Mutations in a nanobody designed against a FeoA-like protein

The target was a ferrous iron transporter FeoA-like domain-containing protein from Fundidesulfovibrio, or possibly one domain of it. The site combined a helical surface with the edge of a neighbouring strand.

Target sequence: MVPLKDCPEGSVVRIEDLHGDPLCRGRLCALGITPGVEARVCADGDCCRIRVRGGEFCLGAEMAGRVMVSHIREA

Starting nanobody (VHH): QLQLVESGGGLVQAGGSMRLSCAASGSSSNSIGGWHRQAPGKQRELVAAIDDDIIYYDDSVKGRFTISRDNTKNTVYLQMNSLKVEDTAVYYCARIVFTRTIEIYWGQGTQVTVSS

Folding the sequences together gives this model.
Amino acid sequence: MVPLKDCPEGSVVRIEDLHGDPLCRGRLCALGITPGVEARVCADGDCCRIRVRGGEFCLGAEMAGRVMVSHIREA
Amino acid sequence: QLQLVESGGGLVQAGGSMRLSCAASGSSSNSIGGWHRQAPGKQRELVAAIDDDIIYYDDSVKGRFTISRDNTKNTVYLQMNSLKVEDTAVYYCARIVFTRTIEIYWGQGTQVTVSS
Repeated sequence: MVPLKDCPEGSVVRIEDLHGDPLCRGRLCALGITPGVEARVCADGDCCRIRVRGGEFCLGAEMAGRVMVSHIREA
Repeated sequence: QLQLVESGGGLVQAGGSMRLSCAASGSSSNSIGGWHRQAPGKQRELVAAIDDDIIYYDDSVKGRFTISRDNTKNTVYLQMNSLKVEDTAVYYCARIVFTRTIEIYWGQGTQVTVSS
């Protein structure tokens, strides 16, 4: 389990846990960034860009460090 | 209570641009700002959202729409460029506020009509 910010471009990951205080976790959950959700990591300079279902998030380094993920292997 | 006032809607030709504004009255530094839209006969859908260093765009608007926030004016903006007829909808601003609970506040909606 690794921070999302440390995942390389092209990674397909599953969100496993959210770190931070309850308000930080609540905000991520309200945006749909929750355990069990799958995402694809896209490269970007100053933010961690992830694709989730029908849209795309851009997360700063602090927030991307609080999203804990696992790499998805071929099912 | 948080009250939201949208402004900036109207009629625009395809390919045009429009900027929506959503001013909030009341204290709400810990809120997620968002824009939703509802086309006739469709469900309301999230278009874009912003929370500090998190930004979200629906795939249908990515690259054309830009959400931004001015914390000194407690205002969230939606800059819409390269508008298409399918962007025609009532646009609702929203704020998700974190107090003792999670509460969602909605504006009254503003019509955006894109003519071909």

Numbering is sequential along each chain and follows no antibody scheme. The target's helical surface presented Leu23, Gly26, Arg27, Ala30 and Leu31 to the binder's CDR loops. Target Gly54 to Gly60 made backbone hydrogen bonds with CDR2 and the adjoining framework, with target Arg51 and Met63 nearby.

All structures and outcomes here were computed, and none was measured experimentally. Each mutant was compared with its parent, the best design up to that point.

1. With binder Tyr56 changed to Met in CDR2, the target was predicted to find the nanobody a looser partner. The tyrosine had rested against target Gly55, Glu56 and Phe57, whereas the mutant could not be placed reliably. A flexible methionine may be a poor substitute for a flat ring against this strand.

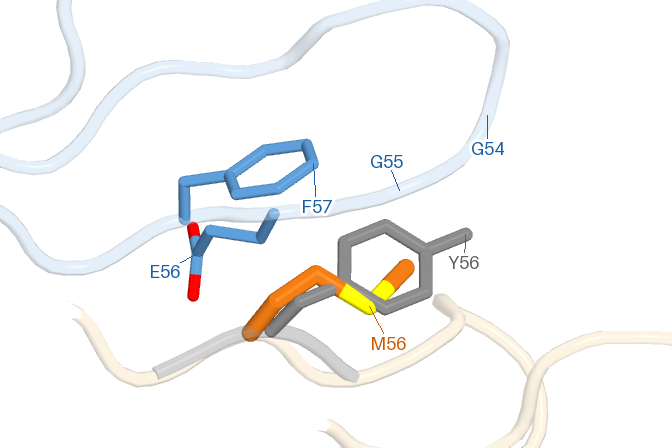
Binder Tyr56 to Met beside target Gly54 to Phe57, with the old side chain gray, the new one orange and target residues blue. The close-ups each come from a single predicted structure, whose polar contacts are dashed; some don't hold up in repeat predictions, and the text doesn't count them.

2. The binder was altered by Ile32 to Arg in CDR1 together with Tyr56 to Asn. Its predicted grip loosened greatly, and no convincing complex emerged. Ile32 had lain against target Arg27 and Leu31, where another positive charge could be unwelcome, but the ring at 56 went too, so the blame could not be divided.

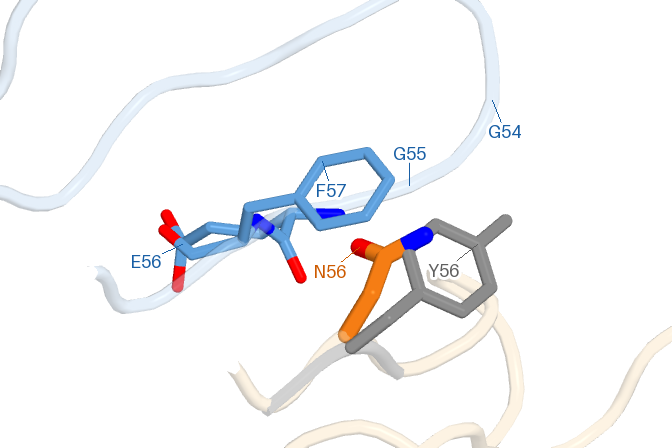
Binder Tyr56 to Asn, laid onto the parent's pose, near target Gly54 to Phe57.

3. In this binder, Ile96 to Thr in CDR3 did not appreciably alter predicted binding. Isoleucine had packed against target Ala30, which the smaller, more polar threonine only grazed. That contact apparently contributed little, and the parent stayed.

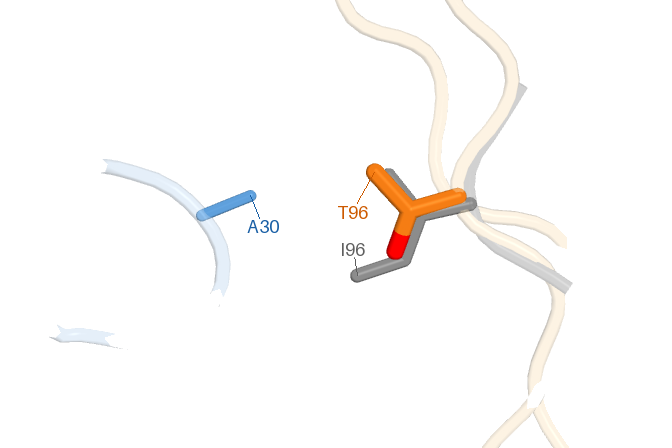
Binder Ile96 to Thr beside target Ala30.

4. When introduced into CDR2, Tyr57 to Ile improved modelled binding, and the mutant became the parent. Both residues made the same backbone hydrogen bond with target Glu56, so the contacts did not explain the gain. One possibility is that beta-branched isoleucine favored the extended shape needed for strand pairing.

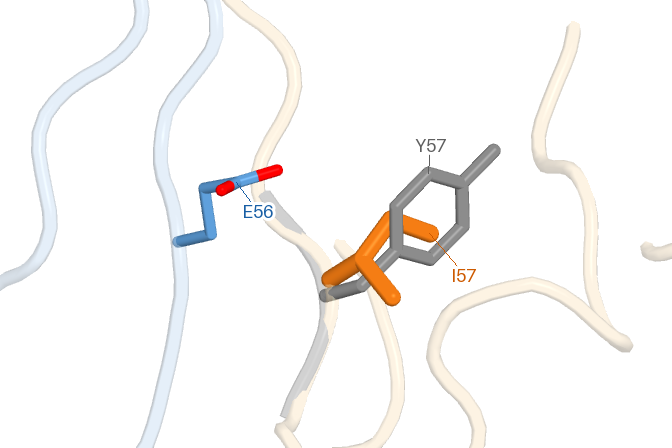
Binder Tyr57 to Ile beside target Glu56.

5. With Gly33 to Ser in CDR1 and Ile55 to Met in CDR2, computed target engagement improved, and both were carried forward. Position 33 had no persistent target contact either way, and 55 kept its backbone hydrogen bond with target Cys58. Elsewhere, target Arg27 gained a salt bridge from binder Asp53 and packing from binder Ile54. CDR2 may have settled more snugly, though neither mutation could be credited alone.

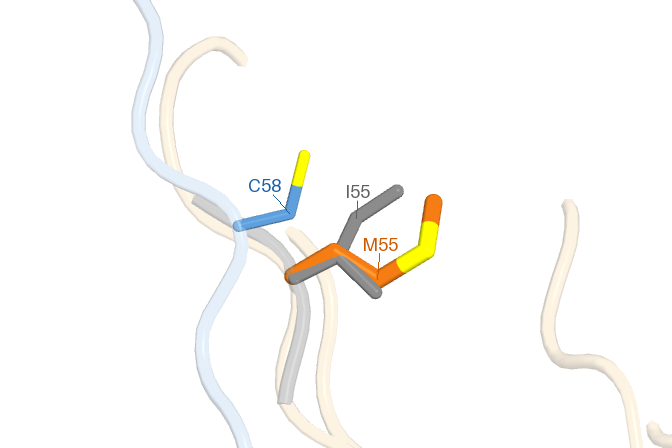
Binder Ile55 to Met beside target Cys58.

6. With Tyr56 to Phe and Asp58 to Glu engineered into CDR2, the nanobody was predicted to be an essentially unchanged partner, and neither was kept. Phenylalanine covered target Gly55 and Phe57 as tyrosine had, suggesting that the hydroxyl was dispensable. Either acid at 58 merely brushed target Gly54 and Gly55. Binder Phe98 also lost its contact with target Leu23.

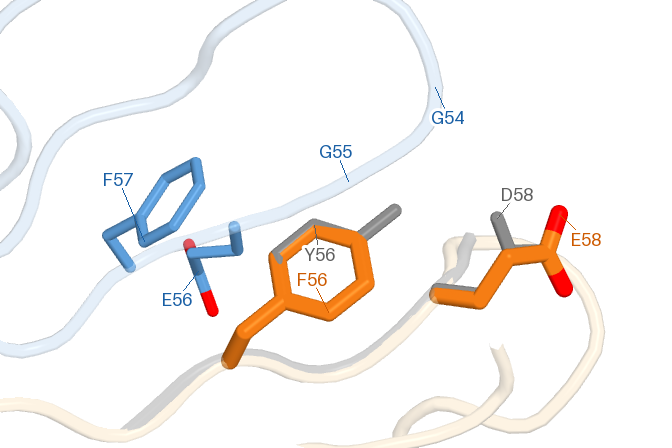
Binder Tyr56 to Phe and Asp58 to Glu near target Gly54 to Phe57.

7. CDR3 was altered by Phe98 to Glu, and the binder's modelled grip loosened. The ring had spanned target Leu23, Gly26, Arg27 and Ala30. Glutamate held only Leu23, adding a hydrogen bond to its backbone, and formed no salt bridge with Arg27. Binder Ile96 and Ile102 picked up target Ala30 and Gly26 respectively, while binder Ile54 lost Arg27. The new contacts apparently could not replace the ring's nonpolar coverage of the helix.

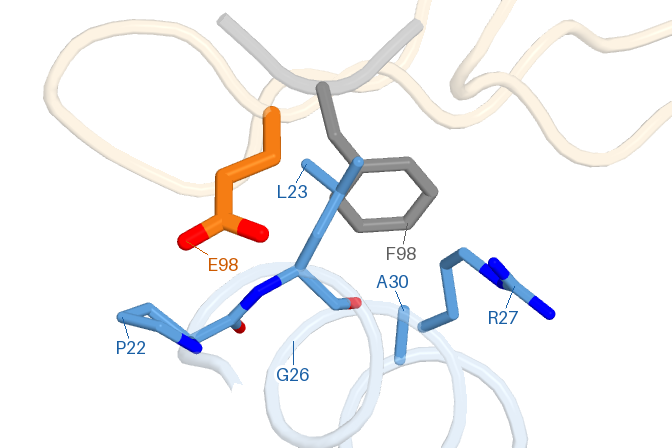
Binder Phe98 to Glu near target Leu23, Gly26, Arg27 and Ala30.

8. In the binder's CDR3, Ile104 to Thr boosted predicted binding and was retained. Neither residue touched the target consistently, so the contacts offered no explanation. An indirect effect on the loop was possible.

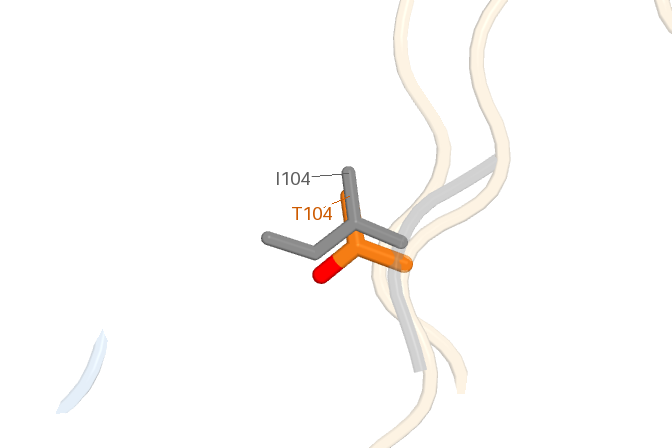
Binder Ile104 to Thr, with no target residue close enough to draw.

9. When introduced alone, Tyr56 to Asn severely impaired computed binding. The parent's ring had sat against target Gly55 and Phe57, and the mutant had no dependable bound arrangement. Glycine leaves the target's backbone exposed for a broad side chain to cover, and a short, polar amide probably could not do that.

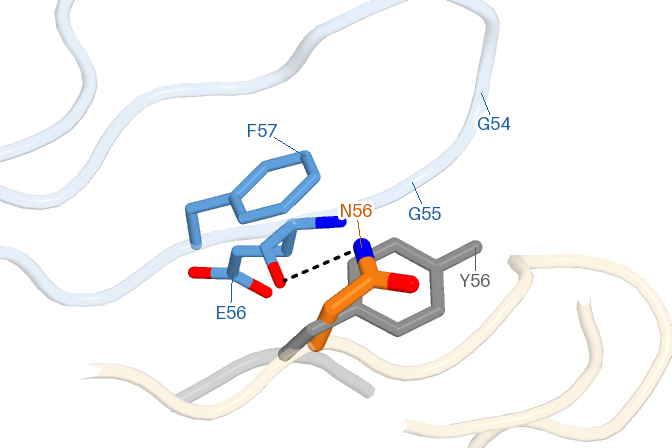
Binder Tyr56 to Asn beside target Gly54 to Phe57.

10. The predicted effect of Phe98 to Ile was better target engagement, making this mutant the new parent. Isoleucine kept target Leu23, Gly26 and Arg27 but gave up Ala30, which binder Ile102 took over. Binder Asn30 in CDR1 also gained a hydrogen bond to Arg27. A more compact hydrophobic residue may have let the surrounding loops fit the helix better.

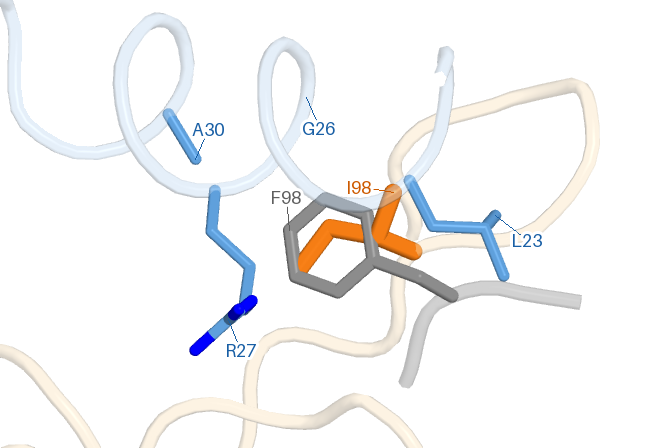
Binder Phe98 to Ile near target Leu23, Gly26, Arg27 and Ala30.

11. With Ile54 changed to Val in CDR2, the target was expected to find the binder a looser partner. Valine still met the hydrophobic patch of target Leu31, Phe57, Leu59 and Met63 but no longer reached Arg27. Target Glu56 also traded packing from binder Lys62 for packing from binder Tyr56. Isoleucine's extra carbon seemed to help fill the space between helix and strand.

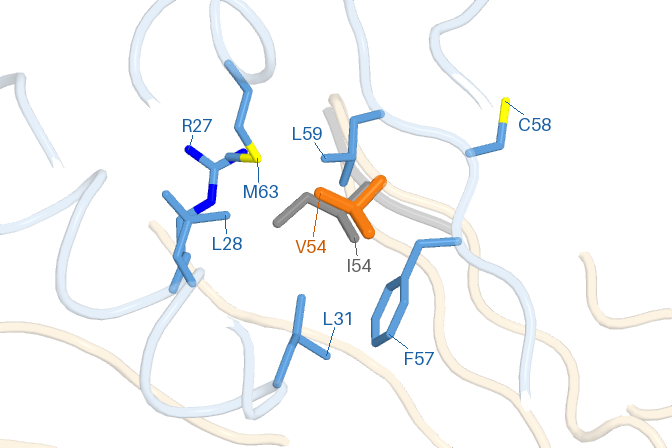
Binder Ile54 to Val among target Arg27, Leu31, Phe57, Leu59 and Met63.

12. The binder was altered by Ile32 to His, and its computed grip loosened sharply. Isoleucine had nestled against target Arg27 and Leu31, while the mutant's placement was too uncertain to read contacts from. A polar ring probably suited leucine and the aliphatic stem of arginine poorly, consistent with the earlier double mutant carrying Arg32.

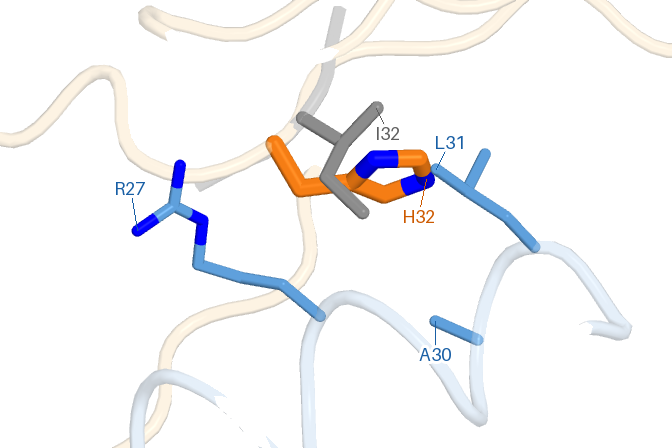
Binder Ile32 to His near target Arg27, Ala30 and Leu31.

13. In this binder, Tyr56 to Thr greatly reduced predicted binding. Without the ring against target Gly55 and Phe57, no trustworthy complex was obtained. Threonine generally suits strands, so the loss suggested that this position needed side-chain surface as well as the appropriate backbone shape.

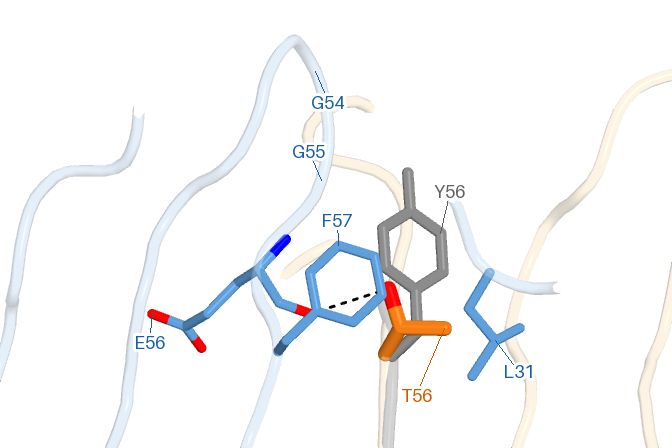
Binder Tyr56 to Thr near target Leu31 and Gly54 to Phe57.

14. When introduced into CDR3, Thr99 to Arg had little effect on modelled binding and was not kept. Threonine had only skimmed target Leu23, and arginine found no lasting partner. The hydrogen bond from binder Asn30 to target Arg27 disappeared too, suggesting that it was not essential.

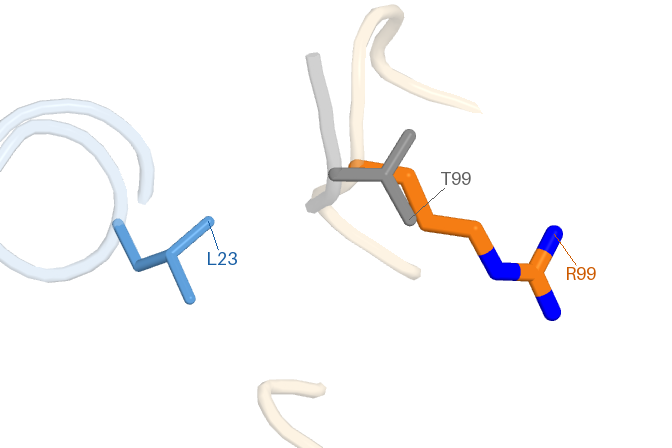
Binder Thr99 to Arg beside target Leu23.

15. With Ile98 to Asp, computed target engagement fell far below the parent's. Aspartate retained target Leu23 but lost Gly26 and Arg27. Binder Asn30 and Ile54 also let go of Arg27, and binder Lys62 stopped packing against target Glu56. As with glutamate, binder Ile96 and Ile102 gained contacts with target Ala30 and Gly26. A short carboxylate likely covered this surface poorly and was costly to remove from water.

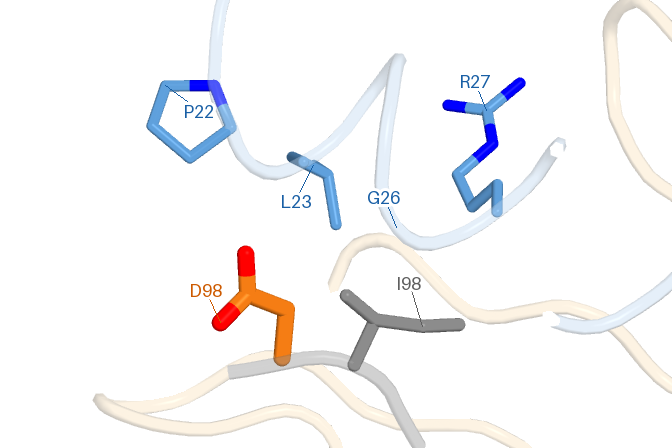
Binder Ile98 to Asp near target Pro22, Leu23, Gly26 and Arg27.

16. With Asp51 to Glu and Tyr56 to Leu engineered into CDR2, the nanobody was predicted to be a far looser partner, with no reliable binding geometry. Asp51 had formed a salt bridge with target Arg27, and Tyr56 had covered target Gly55 and Phe57. The longer acid may have misplaced its charge, or leucine may have failed to replace the ring, and the pair left these explanations unresolved.

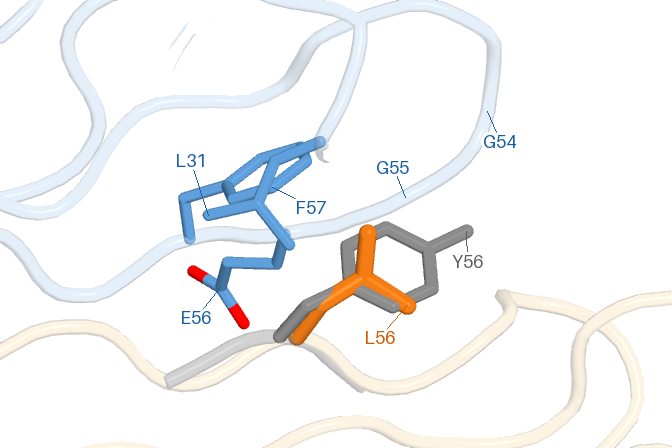
Binder Tyr56 to Leu near target Leu31 and Gly54 to Phe57.

The best design overall was mutant 10, predicted to bind far better than the start. It carried Gly33 to Ser, Ile55 to Met, Tyr57 to Ile, Phe98 to Ile and Ile104 to Thr.

Final sequence: QLQLVESGGGLVQAGGSMRLSCAASGSSSNSISGWHRQAPGKQRELVAAIDDDIMYIDDSVKGRFTISRDNTKNTVYLQMNSLKVEDTAVYYCARIVITRTIETYWGQGTQVTVSS

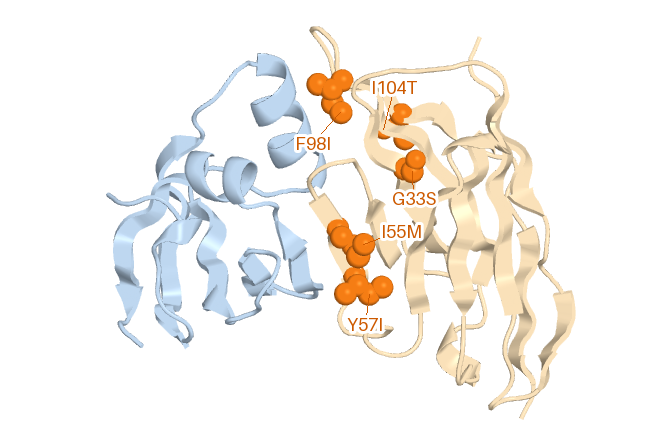
The whole final complex, with the target pale blue, the binder pale orange and side chains differing from the start as orange spheres.

For this target, the predictions favored a binder that paired with the exposed strand through the backbone of positions 53, 55, 57 and 59, with isoleucine preferred to tyrosine at 57. Around that pairing they favored an aromatic ring at 56 over target Gly55 and Phe57, isoleucine at 54 in the hydrophobic patch, and isoleucines at 32 and 98 against the helix. Modelled salt bridges joined binder Asp51 and Asp53 to target Arg27, binder Asp59 to target Arg51, and binder Lys62 to target Glu56, although none was tested in isolation.

Binder positions 96 and 99 tolerated the changes tried, and threonine was preferred to isoleucine at 104 despite lacking a steady contact. The predictions argued against nonaromatic residues at 56, a bulky polar residue at 32, shortening 54 to valine, and an acid at 98, even with target Arg27 close by.